# A nanobody against a bacterial acylphosphatase

The target was an acylphosphatase from the Terrabacteria group: MEKIRKHIIFRGSVQGVGFRYTAYYAAQQYGVSGWVRNLYDGSVEAEFEGTQADIDSTVACIDNGRFIRIESMEVERIPTEGGSVFSIR

The starting design was a 119-residue nanobody: QLQLQESGPGLVKPSETLSLTCTVSGGSISISFVRWGWIRQPPGKGLEWIGHIFLAEFRKYEPSLENRVTISVDTSKNQFSLKLSSVTAADTAVYYCARIDLLAGSTHRGQGTLVTVSS

Structure prediction before any mutation:
Amino acid sequence: MEKIRKHIIFRGSVQGVGFRYTAYYAAQQYGVSGWVRNLYDGSVEAEFEGTQADIDSTVACIDNGRFIRIESMEVERIPTEGGSVFSIR
Amino acid sequence: QLQLQESGPGLVKPSETLSLTCTVSGGSISISFVRWGWIRQPPGKGLEWIGHIFLAEFRKYEPSLENRVTISVDTSKNQFSLKLSSVTAADTAVYYCARIDLLAGSTHRGQGTLVTVSS
């Protein structure tokens, strides 16, 4: 299936709750590359590259984190980069 | 136009299982970045989140209820359901199903159905 890349801003109770580590392990589970980082305004920014199904599963797995409360997301499709690594920035 | 309709018995005996179905019309239940959930309002109290399901797979429940609650999805019927076991009078409430749209940051809920737990 075709790989795509998405840029996502997550808002809510998303910092200080294990979000970045949850995203790292979810991305490993579903073979998604990209990165995740905290922003100074309290949101979390990420890029995910993979199939649409794998990206959706990665986000759903993050959303299932016990202390994570995603209230909204801003999603934009961006060009793929072809990487194989998911990192915490 | 999106519509959510709760259905199920309005009267449930103590210790039995409360069972409700939400039928979704005007939109697919299989849409990305949408949670499908249940909330309730006990008489004279505020709204209480019960739980939700995401991508027909990932379930998250209110911790105080998680041993008694199950949320299921039937995508072929465009429906999702609630089962709450071992009910007591404290479970008497108006129950709402809801669509929680993470992209819009909004919640659309049904009209609600009163479920009374009584002998």

All structures and outcomes here were predicted by a model, and none was checked by experiment. Numbering is sequential along each chain and follows no antibody scheme.

The nanobody sat across a target helix, the following loop and a strand. In CDR1, Ser32 hydrogen-bonded to target Asp56, Phe33 lay against target Val59 and Met73, and Arg35 formed a salt bridge with target Asp63 and a hydrogen bond to the target's Ile70 backbone. In CDR2, Phe54, Leu55 and Phe58 surrounded target Ala60, while Lys60 hydrogen-bonded to the target backbone at Asp63, Gly65 and Ile68. In CDR3, Leu102 shared a backbone hydrogen bond with target Met73 and rested against it, and Leu103 covered target Met73 and Val75.

Each trial was made on the best design so far, called the parent.

## The strand, loop and helix

In trial 1, F33D with L102F was worth a look because it did not move predicted binding. Binder Asp33 made no lasting contact, while binder Phe102 kept the backbone bond to target Met73 and also reached Ile70. Binder Phe58 and Lys60 gained contact with target Asn64, and binder Leu103 lost target Val75. Gains and losses may have cancelled, and the parent stayed.

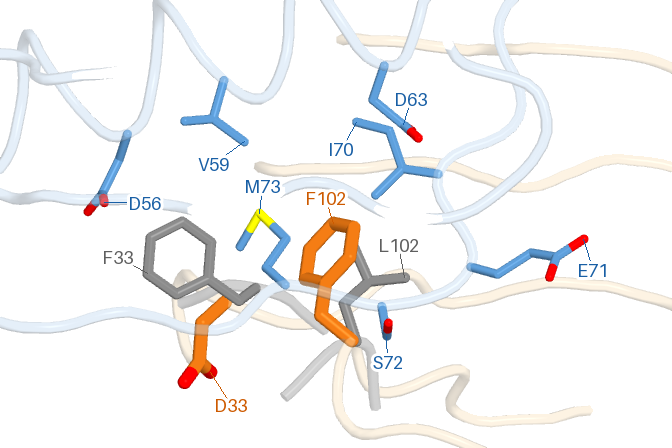
L102F and F33D near target Val59, Ile70 and Met73, with old side chains gray, new ones orange and target residues blue. Dashes in these pictures mark polar contacts in a single prediction; only those that persist from model to model count as bonds in the text.

In simulations of the complex, trial 2's K60L and L102N variant was predicted to bind far less favorably than the parent. It could not be placed reliably. Leucine cannot supply lysine's hydrogen bonds to the target loop, and asparagine is a polar partner for target Met73, so either substitution could have been responsible.

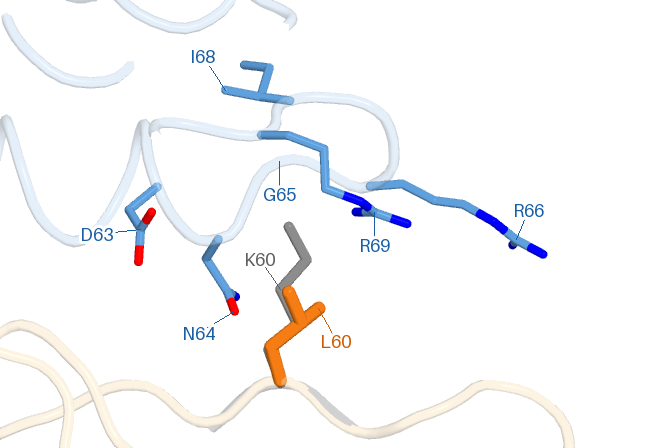
K60L laid onto the parent's pose, near target Asp63, Gly65 and Ile68.

For trial 3, the model suggested that L55N with L103V left affinity far higher than before. Binder Asn55 still lay against target Asp56 and Ala60 and added a hydrogen bond to Ser57. The shorter binder Val103 only grazed target Met73 and Val75, and binder Phe58 picked up target Asn64. An amide plausibly suited this polar stretch of helix, though neither substitution was tested alone. Both were carried forward.

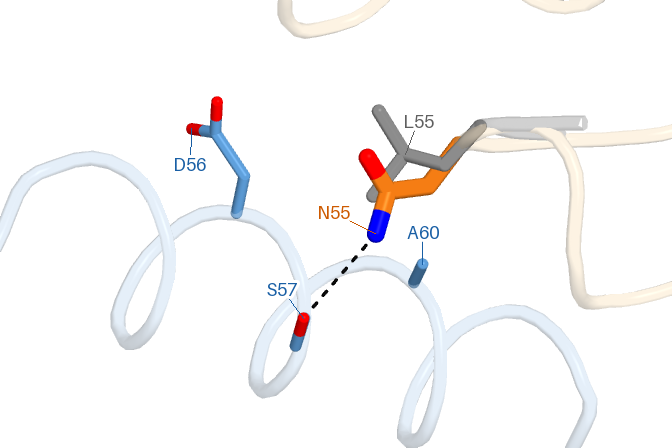
L55N beside target Asp56, Ser57 and Ala60.

## Around target Val59, Asp63 and Met73

In silico, S32K with F33I lowered predicted affinity sharply in trial 4. No dependable pose emerged. In the parent, Ser32 bonded to target Asp56 and Phe33 spanned target Val59, Met73 and Val75. Lysine may have been too long despite its favorable charge, or branched isoleucine may have fitted poorly.

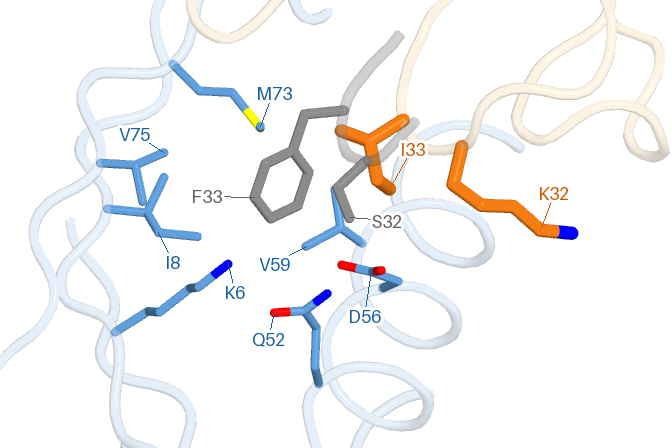
F33I and S32K near target Asp56, Val59, Met73 and Val75.

Trial 5, F54L with V103L: a far worse binder, by prediction. Binder Leu54 kept target Ala60 and Asp63 but lost Val59, and binder Lys60 lost its bond to the target's Ile68 backbone. The restored Leu103 regained target Met73 and Val75, so fuller contact with the strand was not enough to make the pair favorable.

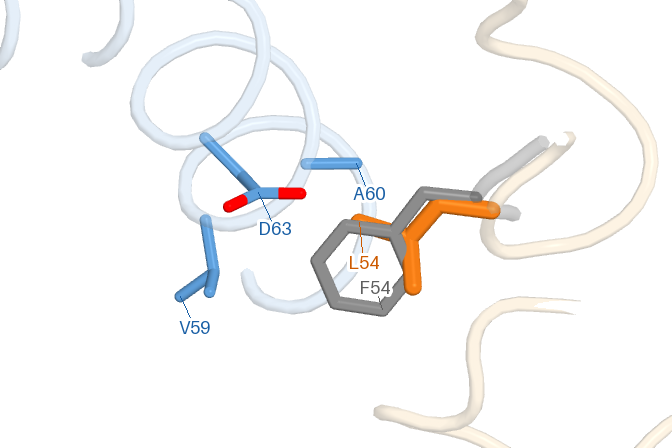
F54L beside target Val59, Ala60 and Asp63.

R35W with L102Y, trial 6, was notable because it severely impaired predicted binding. The model settled on no clear arrangement. Tryptophan could not reproduce binder Arg35's salt bridge to target Asp63, a plausible cost, although tyrosine also brought more bulk to the position facing target Ile70 and Met73.

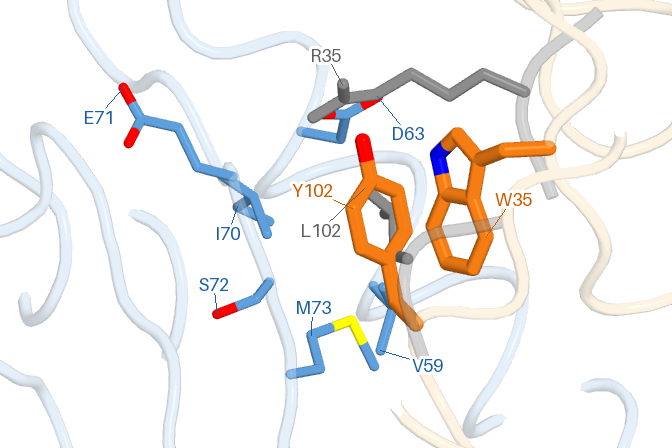
L102Y and R35W near target Asp63, Ile70 and Met73.

When simulated with the target, the K60P and L102F variant of trial 7 was expected to bind much less favorably than the parent. Its placement was uncertain. L102F had appeared in a neutral pair in trial 1, so suspicion fell on proline, which removed the amine that bonded to the target loop and may have distorted the binder backbone.

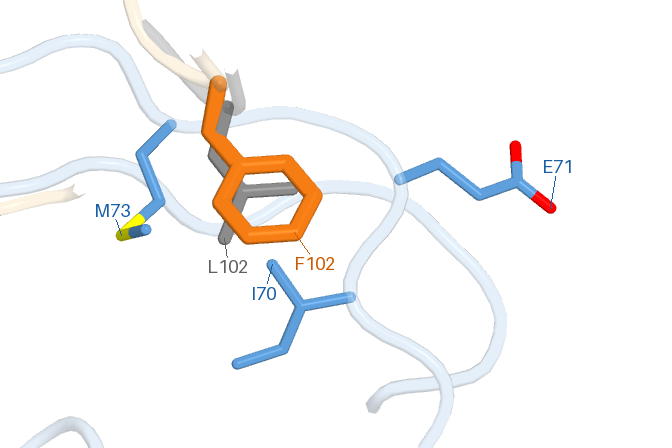
L102F beside target Ile70, Glu71 and Met73.

## The end of the helix and the adjoining loop

The model suggested that F58M with L102D, in trial 8, left affinity far lower. It offered no trustworthy pose. The binder gave up a ring against target Ala60, Cys61 and Asn64 and took on a charge where leucine had met the nonpolar target Ile70 and Met73. Either could have hurt.

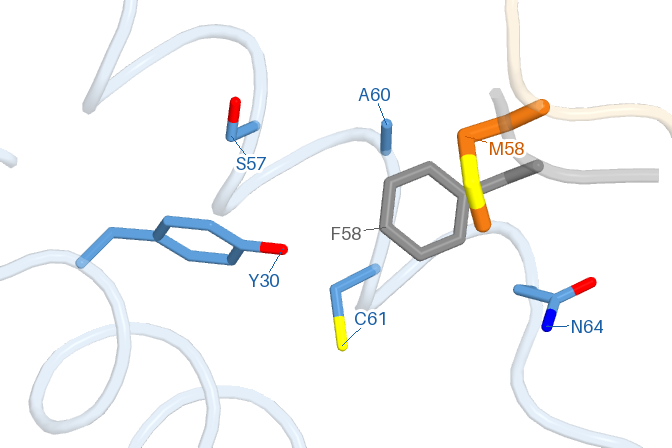
F58M near target Tyr30, Ala60, Cys61 and Asn64.

In trial 9, F54L with F58V was expected, in silico, to lower affinity greatly. Binder Leu54 retained target Val59, Ala60 and Asp63 this time, while binder Val58 reached target Ala60 and Asn64 but no longer Cys61. Smaller aliphatic side chains probably covered the helix less fully than the rings had.

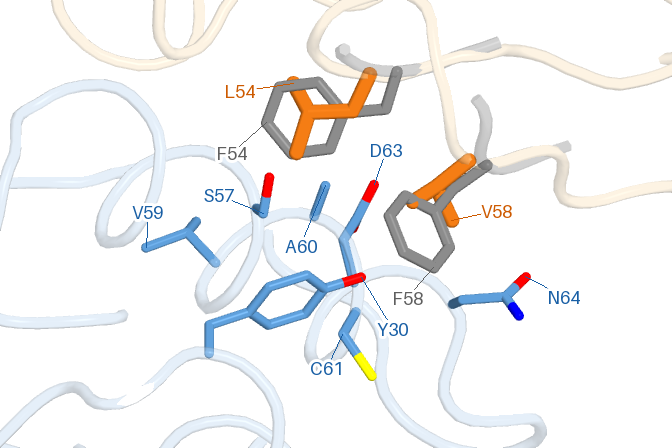
F58V and F54L near target Val59, Ala60, Cys61, Asp63 and Asn64.

Trial 10, F33L with K60R: a worse binder in the model. Binder Leu33 held target Val59 and Met73 but lost Val75. Binder Arg60 kept lysine's backbone bonds and added one to target Arg66. The extra bond did not secure a gain, and the cost could not be assigned to either substitution.

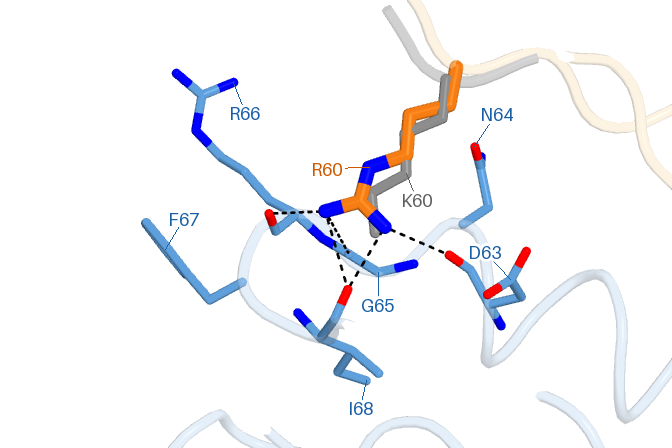
K60R beside target Asp63, Gly65, Arg66 and Ile68.

## The flanks at target Asp56 and Asn64

Trial 11's F33Y with R59T merited a look because it improved predicted binding. Binder Tyr33 preserved the ring's contacts with target Val59, Met73 and Val75 and added hydrogen bonds to target Lys6 and Asp56. Binder Thr59, like the arginine before it, only brushed target Asn64. Tyrosine's hydroxyl was the visible gain, but threonine may also have contributed. Both entered the parent.

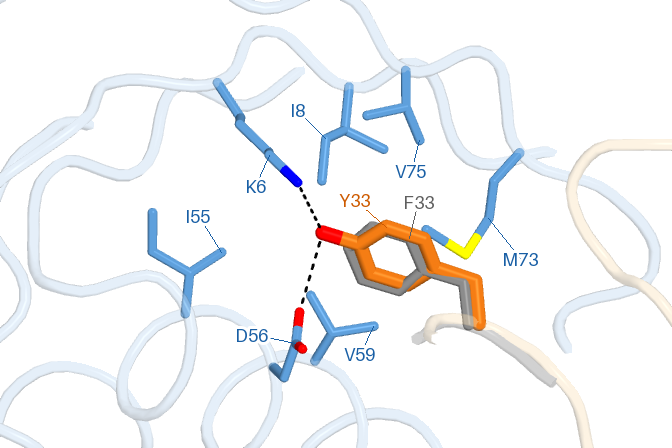
F33Y among target Lys6, Asp56, Val59, Met73 and Val75.

In simulations for trial 12, the N55Y and T59L variant was computed to bind far less favorably than its parent. Binder Tyr55 touched only target Asp56, giving up Ala60 and the hydrogen bond to Ser57, while binder Leu59 hardly met target Asn64. The ring may have been too large for asparagine's site, though leucine could have shared the blame.

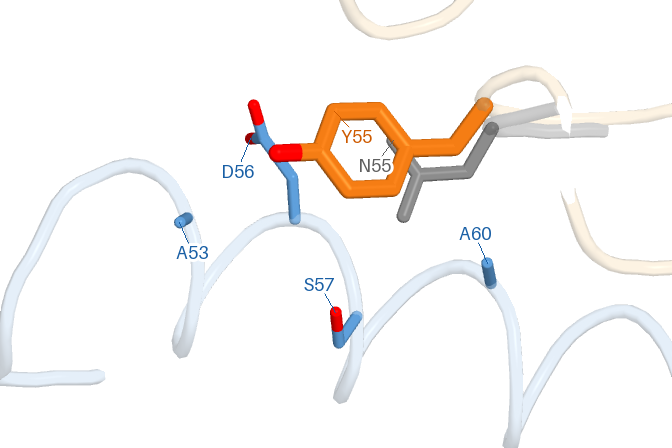
N55Y near target Ala53, Asp56, Ser57 and Ala60.

## The helix face around target Ala60

According to the model, F54L with F58G left affinity lower than before in trial 13. Binder Leu54 kept only target Asp63, and binder Gly58 scarcely reached target Ala60. Binder Asn55 exchanged its target Ser57 bond for one to the Asp56 backbone and lost Ala60. New hydrogen bonds from binder His52 to target Asp63 and binder Glu57 to target Ser57 may have partly offset the lost packing.

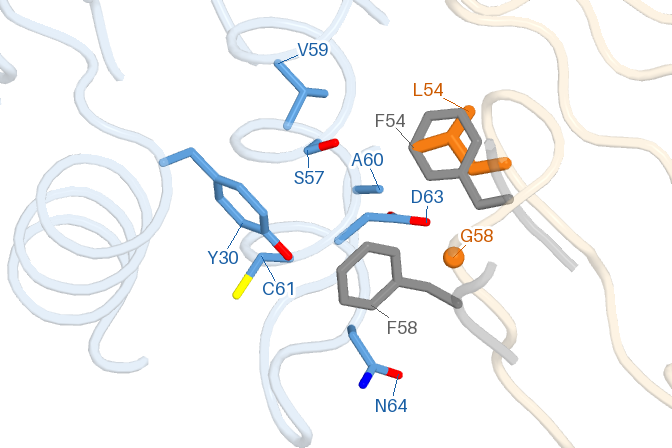
F54L and F58G near target Ser57, Ala60, Cys61 and Asp63.

In silico, T59I alone lowered predicted affinity steeply in trial 14. Neither side chain made much contact with target Asn64, yet binder Asn55 lost its hold on target Asp56, Ser57 and Ala60. This suggested an indirect effect, perhaps through the shape of CDR2.

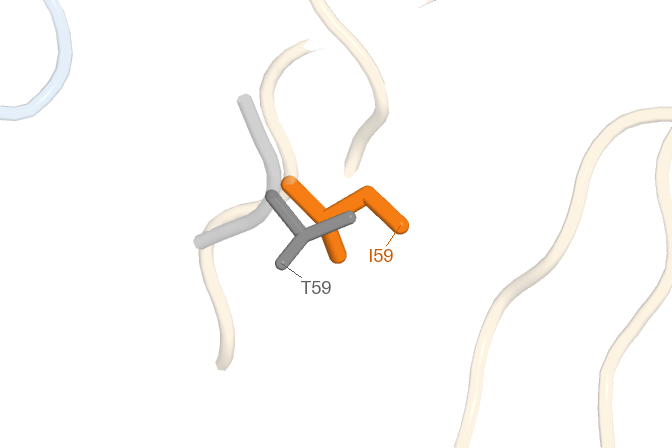
T59I, with no target residue close enough to be drawn.

Trial 15, F54M: a better binder, as computed. Binder Met54 lay against target Ala60 and Asp63 without phenylalanine's Val59 contact. The backbone of binder Thr59 gained a hydrogen bond to target Asn64, while binder Asn55 lost target Ala60. Flexible, unbranched methionine may have let CDR2 settle in a way that phenylalanine and leucine did not. It was carried forward.

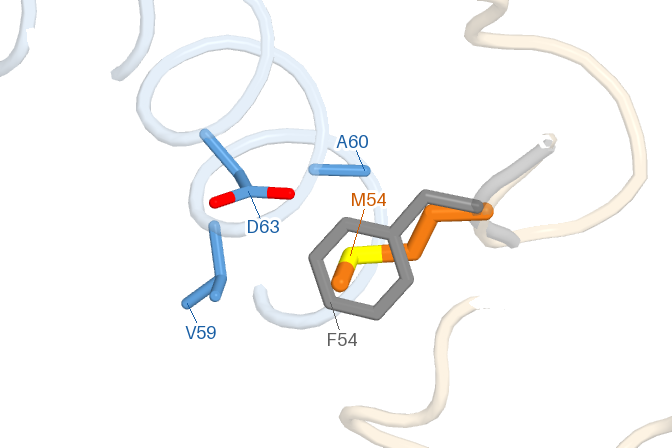
F54M beside target Val59, Ala60 and Asp63.

## The rim at target Ser57, Asn64 and Val75

In trial 16, Y33F with N55S was of interest because it left predicted binding about the same. Binder Phe33 lost the hydrogen bonds to target Lys6 and Asp56 but lay against Lys6 and kept its nonpolar contacts. Binder Ser55 only skimmed the helix. The contacts did not explain why this cost so little, which cautioned against crediting the earlier gains to those hydrogen bonds alone. The parent was retained.

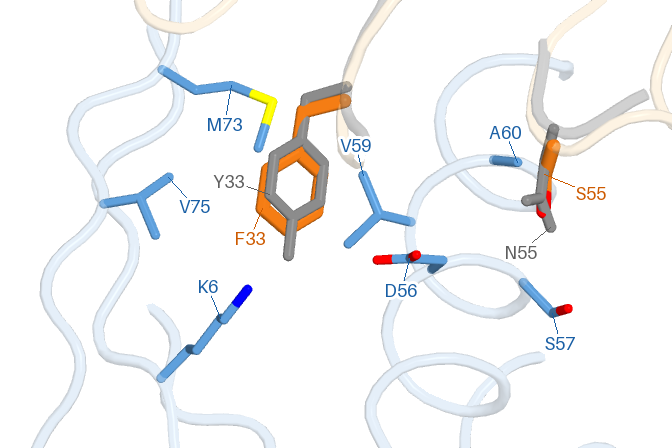
Y33F and N55S near target Lys6, Asp56, Ser57 and Met73.

In the simulated complex, trial 17's T59R and V103L variant was predicted to bind less favorably than the parent. Binder Arg59 lost the backbone bond to target Asn64, while binder Leu103 again covered target Met73 and Val75. Both substitutions restored starting residues, implying that binder Thr59, Val103 or both had been contributing.

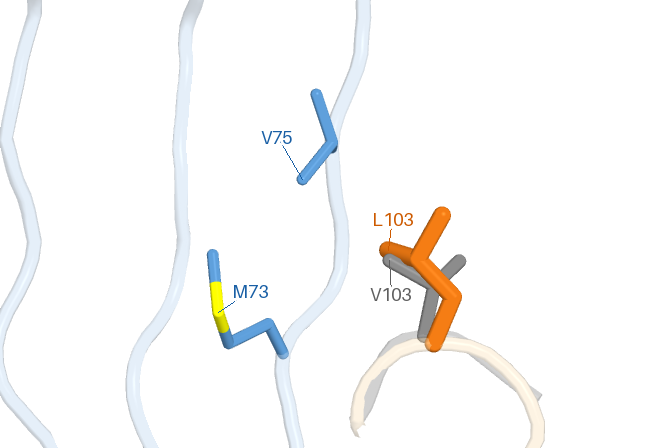
V103L beside target Met73 and Val75.

## The whole interface

The best design came from trial 15 and carried F33Y, F54M, L55N, R59T and L103V. It was predicted to bind far better than the start, and its interface was modelled with confidence.

Its sequence was: QLQLQESGPGLVKPSETLSLTCTVSGGSISISYVRWGWIRQPPGKGLEWIGHIMNAEFTKYEPSLENRVTISVDTSKNQFSLKLSSVTAADTAVYYCARIDLVAGSTHRGQGTLVTVSS

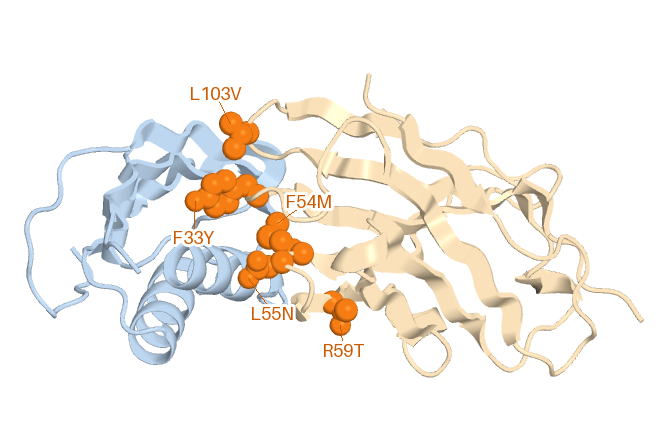
The final complex, with the target pale blue, the binder pale orange and side chains that differ from the start as orange spheres.

The predictions favored a binder with Arg35 paired with target Asp63, Lys60 bonded to the target backbone at Asp63 and Gly65, and Ser32 bonded to target Asp56. Nonpolar contact came from an aromatic ring at binder position 33 over target Val59, Met73 and Val75, from binder Phe58 on the helix, and from binder Leu102 along the strand. These positions were only changed in pairs, so their individual importance remained an inference.

Elsewhere in the binder, single substitutions supported methionine over phenylalanine at 54 and threonine over isoleucine at 59. Paired ones pointed to a small polar residue at 55 and valine at 103. The predictions disfavored variants that removed the positive charge at 35 or 60, shrank the ring at 58, placed leucine at 54, or put asparagine or aspartate at 102. They also argued against larger hydrophobic side chains at binder position 59, even though that side chain hardly met the target.